The starting design was a nanobody lying against a largely helical face of its target, a PIN domain nuclease from Verrucomicrobiota.

Target sequence: MNLLLDSNTVVWFLEGAPALSDKAANLIESLESRSMVSSVTPWELAVKTGLGKIRLPYRLDEEFDSALESMGFELIPLSRSALERTARLPGHHRDPFDRLLVAEAIEHGATLISPNEVFDHYGVKRVW

Starting nanobody: QVQLVESGGGLVQAGGSLRLSCAASGSISKIRYMGWYRQAPGKERELVAAISLRKQNTYYADSVKGRFTISRDNAKNTVYLQMNSLKPEDTAVYYCAAGRYLFSEGYWGQGTQVTVSS

Predicted structure:
């Protein structure tokens, strides 16, 4: 099963946060799951850190990549086709990171692992 | 309840090596990661190295990459930290840790002192 994790899911999984649902955790831990992380996720986390909204126990450079690799998570490259797709998405919301995740989920045939119900409007599968 | 028993710390000269071990016992079926944190005086505890028990992937902090190697012996539920090319800045209390998540504060050992003299 191809999974695409939103930025909150990545952080919550790395840190064992209470906000992480048991369903999401079990799905990510399955040996049959392929967990993908967008290349823009570290950018989104840097923005949140700079705004004081989160505090991370790791650097967002190669240390973050090492943490992802230790979990078997795949950092997927940003593609021009995904970017073009975001331009064609319906206007259900404005968050550019979320819109890109939708486009990447469609491109990779992935299920989004996210508590954000707005994703349901785009016809992508979402689990939480 | 999980119990972690550490050994192998001590005093060593810069450039030297030490091998730490940590044996896990108890209710270990839910543990996904084992690893080593360290805490130098006046510093926050930092994750140094960890190993995924199911996927066998490893994590290393940048400060120890290429010098430290984490490994495990599944038959004994034991994790080892081989520390080579030790530097004075590696001086710290090293804690074995285990949990479900990489940066989670699950279960801890008692700590073992590593001192690297110049």

Numbering runs sequentially along each chain, not by an antibody scheme, and all mutations were in the binder. Structures and outcomes alike were computed, so each verdict came from a prediction and not an assay.

The binder's CDR3 met the target around L14 through Y101, L102 and F103, while its R100 and CDR1's R32 both paired with target E29. CDR2 ran along target residues S66 to M71, and the binder's framework residue D62 sat near the like charges of target D61 and E63.

## Trial 1: L102S and F103Y

Both CDR3 residues made backbone hydrogen bonds to target L14. L102 also rested on target A67, and F103 on target L14, P57 and Y58. Mutating them together was predicted to destabilize the complex, and no reliable pose emerged. Shrinking one hydrophobic side chain and adding a hydroxyl to the other probably suited this greasy patch poorly, though their effects could not be separated.

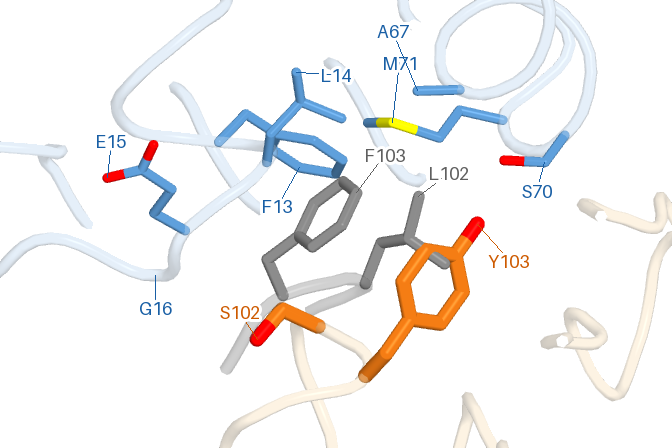
L102S and F103Y laid onto the earlier design's pose near target L14 and A67, with old side chains gray, new ones orange and target residues blue. Dashes in these pictures mark polar contacts in a single prediction; the text follows the consensus of the predictions, so the two can differ.

## Trial 2: Y33F and R100W

Y33 in CDR1 only grazed target S70 and M71, whereas R100 in CDR3 hydrogen-bonded to target N26 and formed a salt bridge with E29. Predicted binding was weaker, and the placement became uncertain. Tryptophan cannot supply arginine's charge, a plausible cause, but the lost tyrosine hydroxyl may also have mattered.

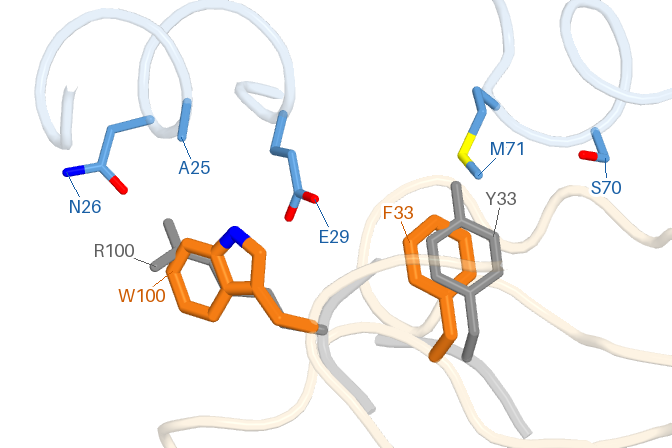
R100W and Y33F with target N26, E29, S70 and M71.

## Trial 3: T58D

T58 in CDR2 had only marginal contact with target S66 and S70. Aspartate here was expected to hurt, and left no dependable pose. The contacts did not explain this, although extra negative charge may have been unwelcome near the target's acidic helix.

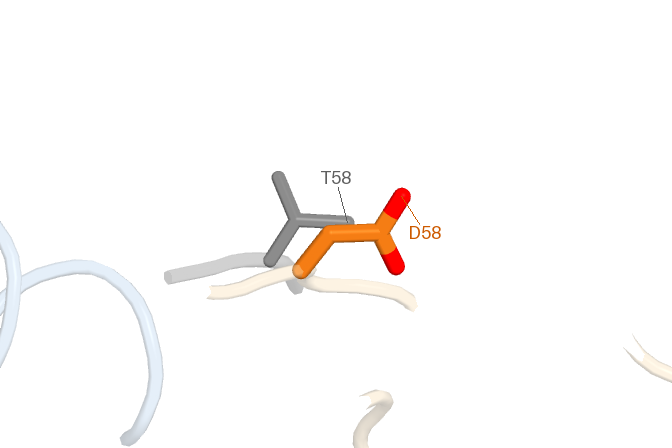
T58D, with no target residue close enough to be drawn.

## Trial 4: N57Y and L102S

N57 in CDR2 hydrogen-bonded to the backbone of target E69 and leaned on S70, while L102 in CDR3 contacted target L14 and A67. The pair was predicted to be damaging, with no settled binding position. L102S was shared with trial 1, which cast suspicion on it without clearing the bulky tyrosine.

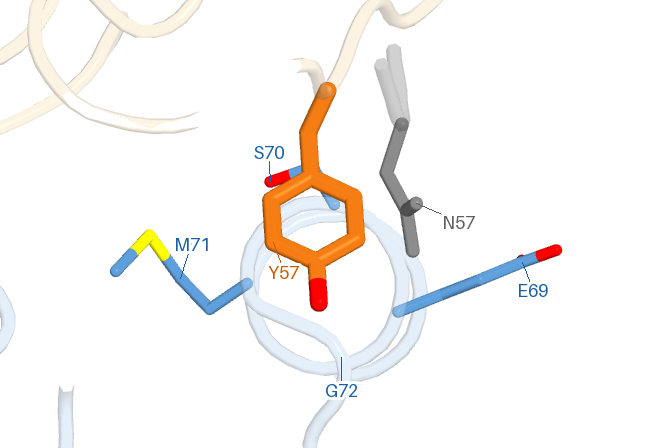
N57Y beside target E69, S70, M71 and G72.

## Trial 5: Y59L and Y101H

Y59 in CDR2 covered target S66 and A67, and Y101 in CDR3 lay against target F13, G16 and L20. Predicted binding weakened, and the nanobody could not be placed with confidence. Leucine gave up a broad ring and histidine brought polarity to a nonpolar patch, so either could have been responsible.

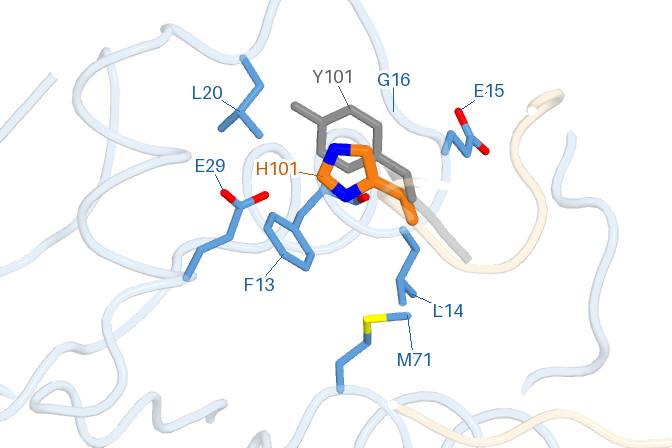
Y101H near target F13, G16 and L20.

## Trial 6: L102G

This mutation removed the CDR3 side chain resting on target A67, at a residue whose backbone bonded to target L14. It was predicted to destabilize the complex, and no trustworthy pose remained. Glycine can still make backbone hydrogen bonds, so lost hydrophobic contact or a floppier loop was the likelier cause, consistent with both L102S variants.

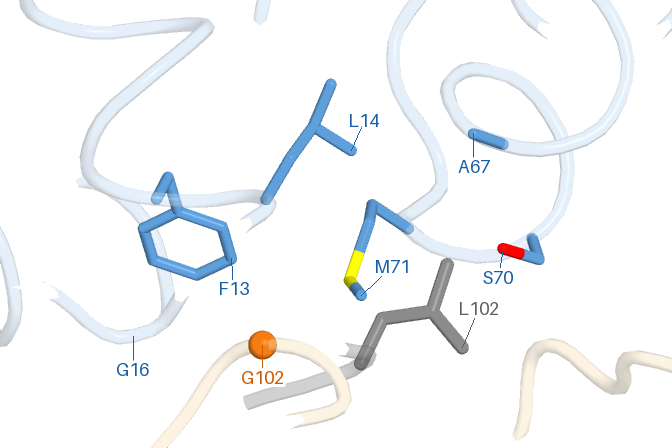
L102G among target L14, A67, S70 and M71.

## Trial 7: Y59N

Here the CDR2 ring over target S66 and A67 was replaced on its own. The change was expected to hurt, and the pose was again unresolved. A small amide probably could not cover the helix surface as tyrosine had.

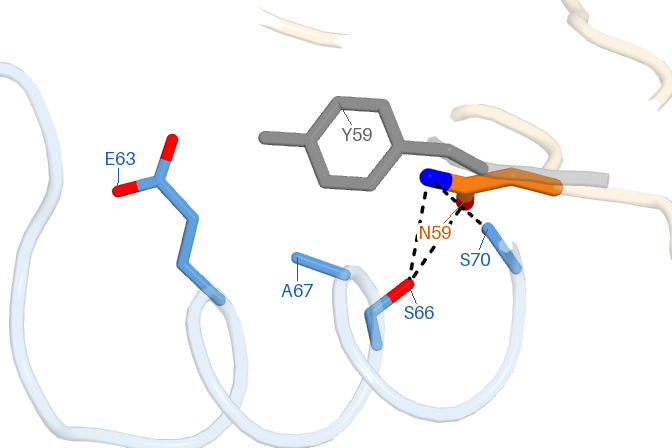
Y59N facing target E63, S66, A67 and S70.

## Trial 8: Y101F

This took only the hydroxyl off the CDR3 ring touching target F13, G16 and L20. Predicted binding was much stronger, and the variant became the running best. F101 kept the same partners, and the binder's R54 gained a hydrogen bond to the backbone of target E29 and contact with L31. The hydroxyl had probably been costly to bury against nonpolar neighbors, and removing it may have let the whole binder settle better.

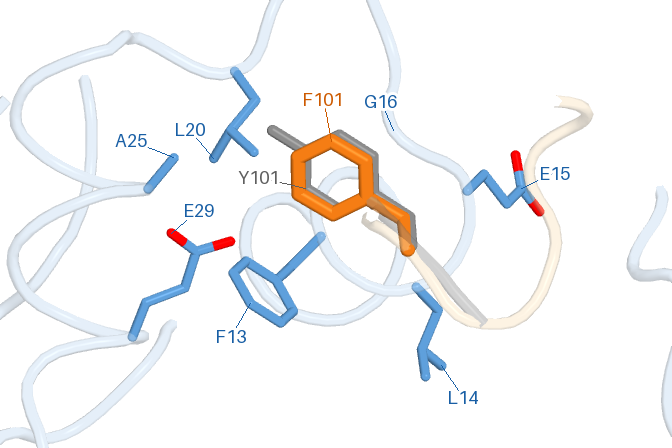
Y101F against target F13, G16 and L20.

## Trial 9: N57L

In the running best, N57 of CDR2 touched target E69 and S70 and hydrogen-bonded to the E69 backbone. Leucine was predicted to be tolerated, with no real change, and was not kept. It preserved both contacts without the hydrogen bond, suggesting that a similarly sized neutral side chain was enough.

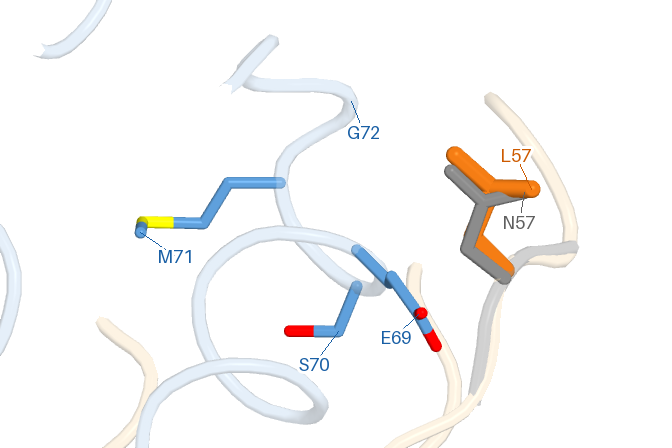
N57L next to target E69 and S70.

## Trial 10: Y59H and F101Y

Y59 in CDR2 now spanned target E63, S66 and A67, while F101 in CDR3 sat on target F13, G16 and L20. Together the mutations were predicted to be severely damaging, and gave no credible pose. Restoring the hydroxyl undid trial 8 and could have accounted for much of this, leaving histidine's share unknown.

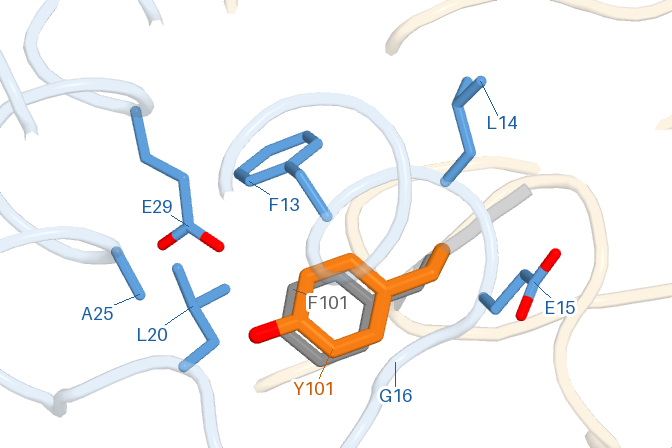
F101Y near target F13, G16 and L20.

## Trial 11: S52N and T58A

Both CDR2 residues were at the margin of contact, S52 with target S70 and T58 with target S66 and S70. The combination was predicted to stabilize the complex, and both mutations joined Y101F in the running best. The longer N52 reached the backbone of target S70 with a hydrogen bond, while A58 stayed peripheral. That bond was a plausible explanation, but neither mutation was tested alone.

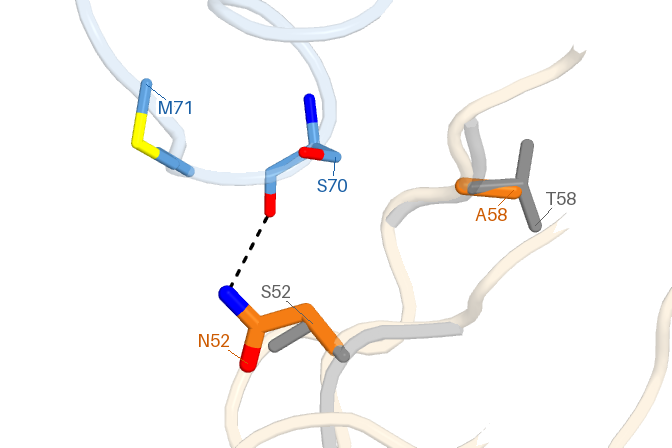
S52N and T58A with target S70 and M71.

## Trial 12: R32L and Y33K

In CDR1, R32 by now only brushed target E29, and Y33 rested against target S70. Predicted binding was far weaker, with no well-defined pose. Losing a positive charge near E29, or trading a ring for a flexible charged chain, could each have contributed.

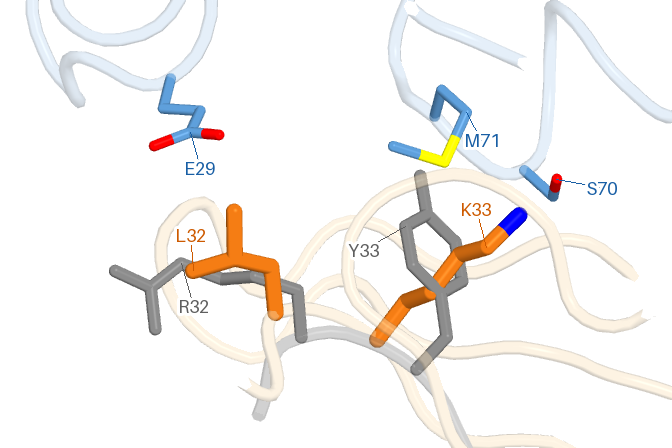
Y33K and R32L near target E29, S70 and M71.

## Trial 13: N57D

N57 in CDR2 still lay against target E69 and S70, bonded to the E69 backbone. Its acidic counterpart was predicted to destabilize the complex greatly. D57 kept the contacts but lost the hydrogen bond. Since leucine had lost that bond harmlessly, the likelier problem was a negative charge beside E69.

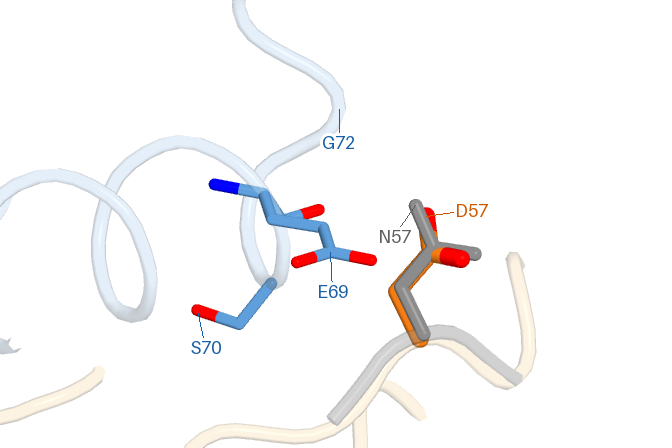
N57D beside target E69, S70 and G72.

## Trial 14: Y59R

This put a positive charge in place of the CDR2 ring across target E63, S66 and A67. It was expected to hurt badly. R59 did form a salt bridge with target E63 and touch S70, while the binder's R32 paired with target E29 and Y33 met target M71. However, the ring's contacts with S66 and A67 went, as did the binder's N52 and R54 hydrogen bonds and R54's contact with target L31. New salt bridges apparently could not make up for a poorer CDR2 fit.

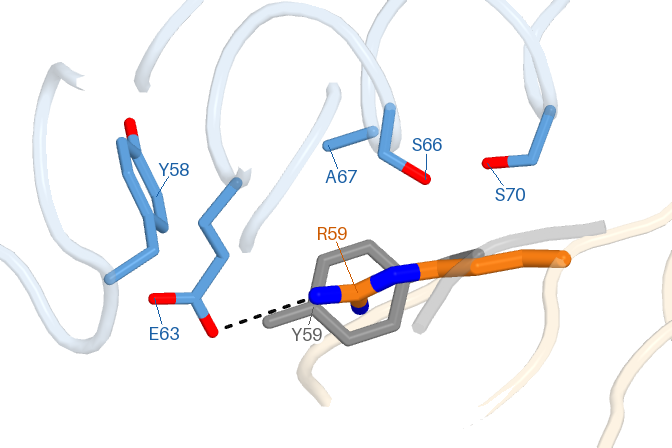
Y59R with target E63, S66, A67 and S70.

## Trial 15: R100N

R100 in CDR3 hydrogen-bonded to target N26 and lay along E29, forming a salt bridge with it. With asparagine, predicted binding fell sharply and the placement became unreliable. Asparagine is polar but short and neutral, so the site likely needed arginine's reach and charge, in keeping with trial 2.

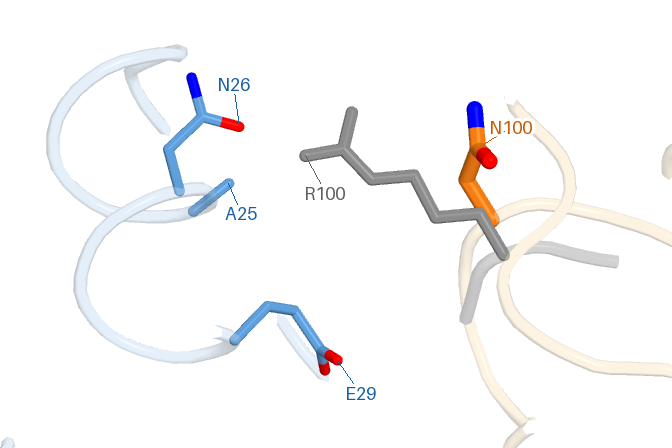
R100N facing target A25, N26 and E29.

## Trial 16: S104G and E105D

In CDR3, S104 skimmed target L14 and E15, and E105 had no lasting target contact. The pair was predicted to be advantageous, and both were carried into the running best. Neither position gained a contact, so the interface offered no explanation. An effect on loop shape was possible, with no way to credit either mutation.

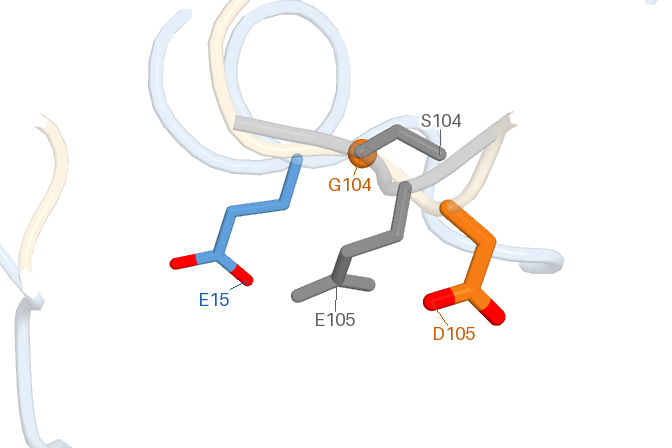
S104G and E105D near target E15.

## Trial 17: R54L and K55R

In CDR2, R54 hydrogen-bonded to the backbone of target E29 and touched L31, while K55 bonded to the backbone of target M71. Predicted binding was about the same, so neither mutation was kept. L54 nearly lost contact, but the binder's R55 bonded to the backbones of target S30 and M71 and lay against L31 and M71. The binder's Y33 also exchanged its packing against target S70 for a hydrogen bond. Gains and losses may simply have cancelled.

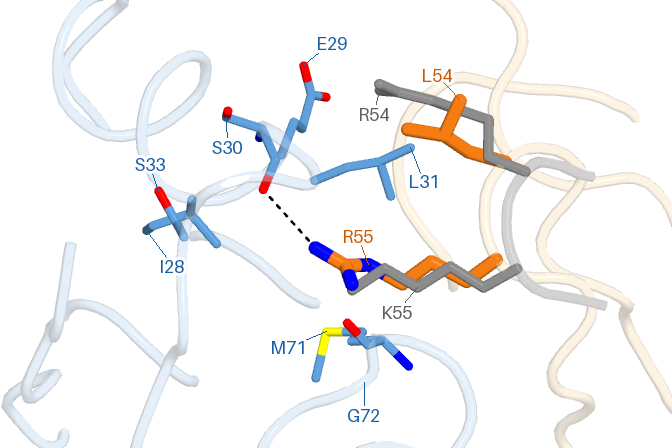
K55R and R54L with target E29, S30, L31 and M71.

## Trial 18: A58P

A58 in CDR2 sat at the fringe of target S66 and S70. Proline was expected to make little difference, and the running best stayed unchanged. P58 remained peripheral while nearby binder residues shifted. Y33 gained a hydrogen bond to target S70, K55 traded its hydrogen bond for contact with target M71 and G72, and N57 stopped resting on target E69. The position seemed to accept compact neutral residues, unlike the earlier aspartate.

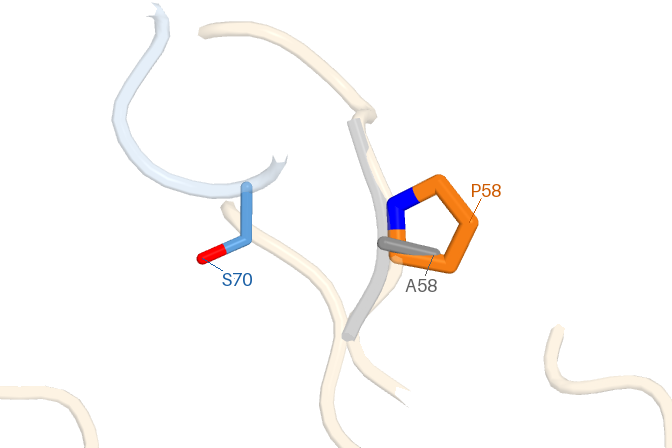
A58P near target S70.

## The overall best design

The best design came from trial 16 and carried S52N, T58A, Y101F, S104G and E105D. Its predicted binding was much stronger than that of the start, and its interface was modelled with confidence.

Final nanobody: QVQLVESGGGLVQAGGSLRLSCAASGSISKIRYMGWYRQAPGKERELVAAINLRKQNAYYADSVKGRFTISRDNAKNTVYLQMNSLKPEDTAVYYCAAGRFLFGDGYWGQGTQVTVSS

Its framework also took part, with binder E44 and D62 forming salt bridges to target R55 and R59 respectively, although D62 remained near target acidic residues. No trial tested those positions.

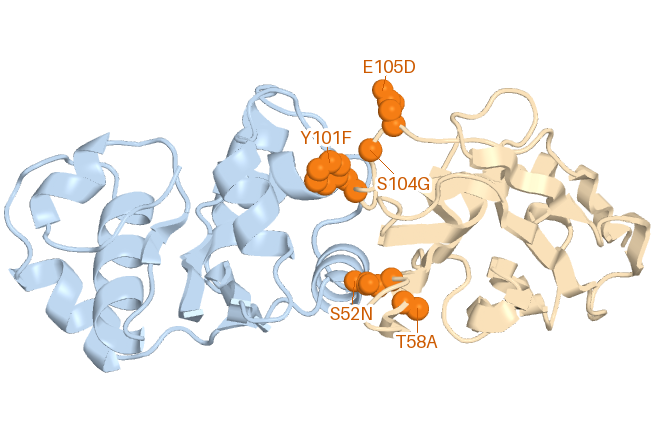
The final complex, with the target pale blue, the binder pale orange and the side chains that differ from the start as orange spheres.

## What the target wanted from a binder

The predictions favored a hydrophobic CDR3 on the target's F13, L14, L20 and A67 surface, with phenylalanine over tyrosine at binder position 101 and leucine at 102. F103 contacted target P57 and Y58 but was never changed alone. Beside this patch, they favored the long, positive R100 reaching target N26 and E29.

Along the target's E63 to S70 stretch, they favored tyrosine at binder position 59, a medium-sized neutral residue at 57 and a compact neutral one at 58. N52 and the G104/D105 pair were worth keeping, though each was supported only by a double mutation. The changes to avoid were acidic residues at binder positions 57 and 58, shrinking L102, neutralizing R100, altering R32 and Y33 together as in trial 12, and giving up the Y59 ring, even for a salt bridge.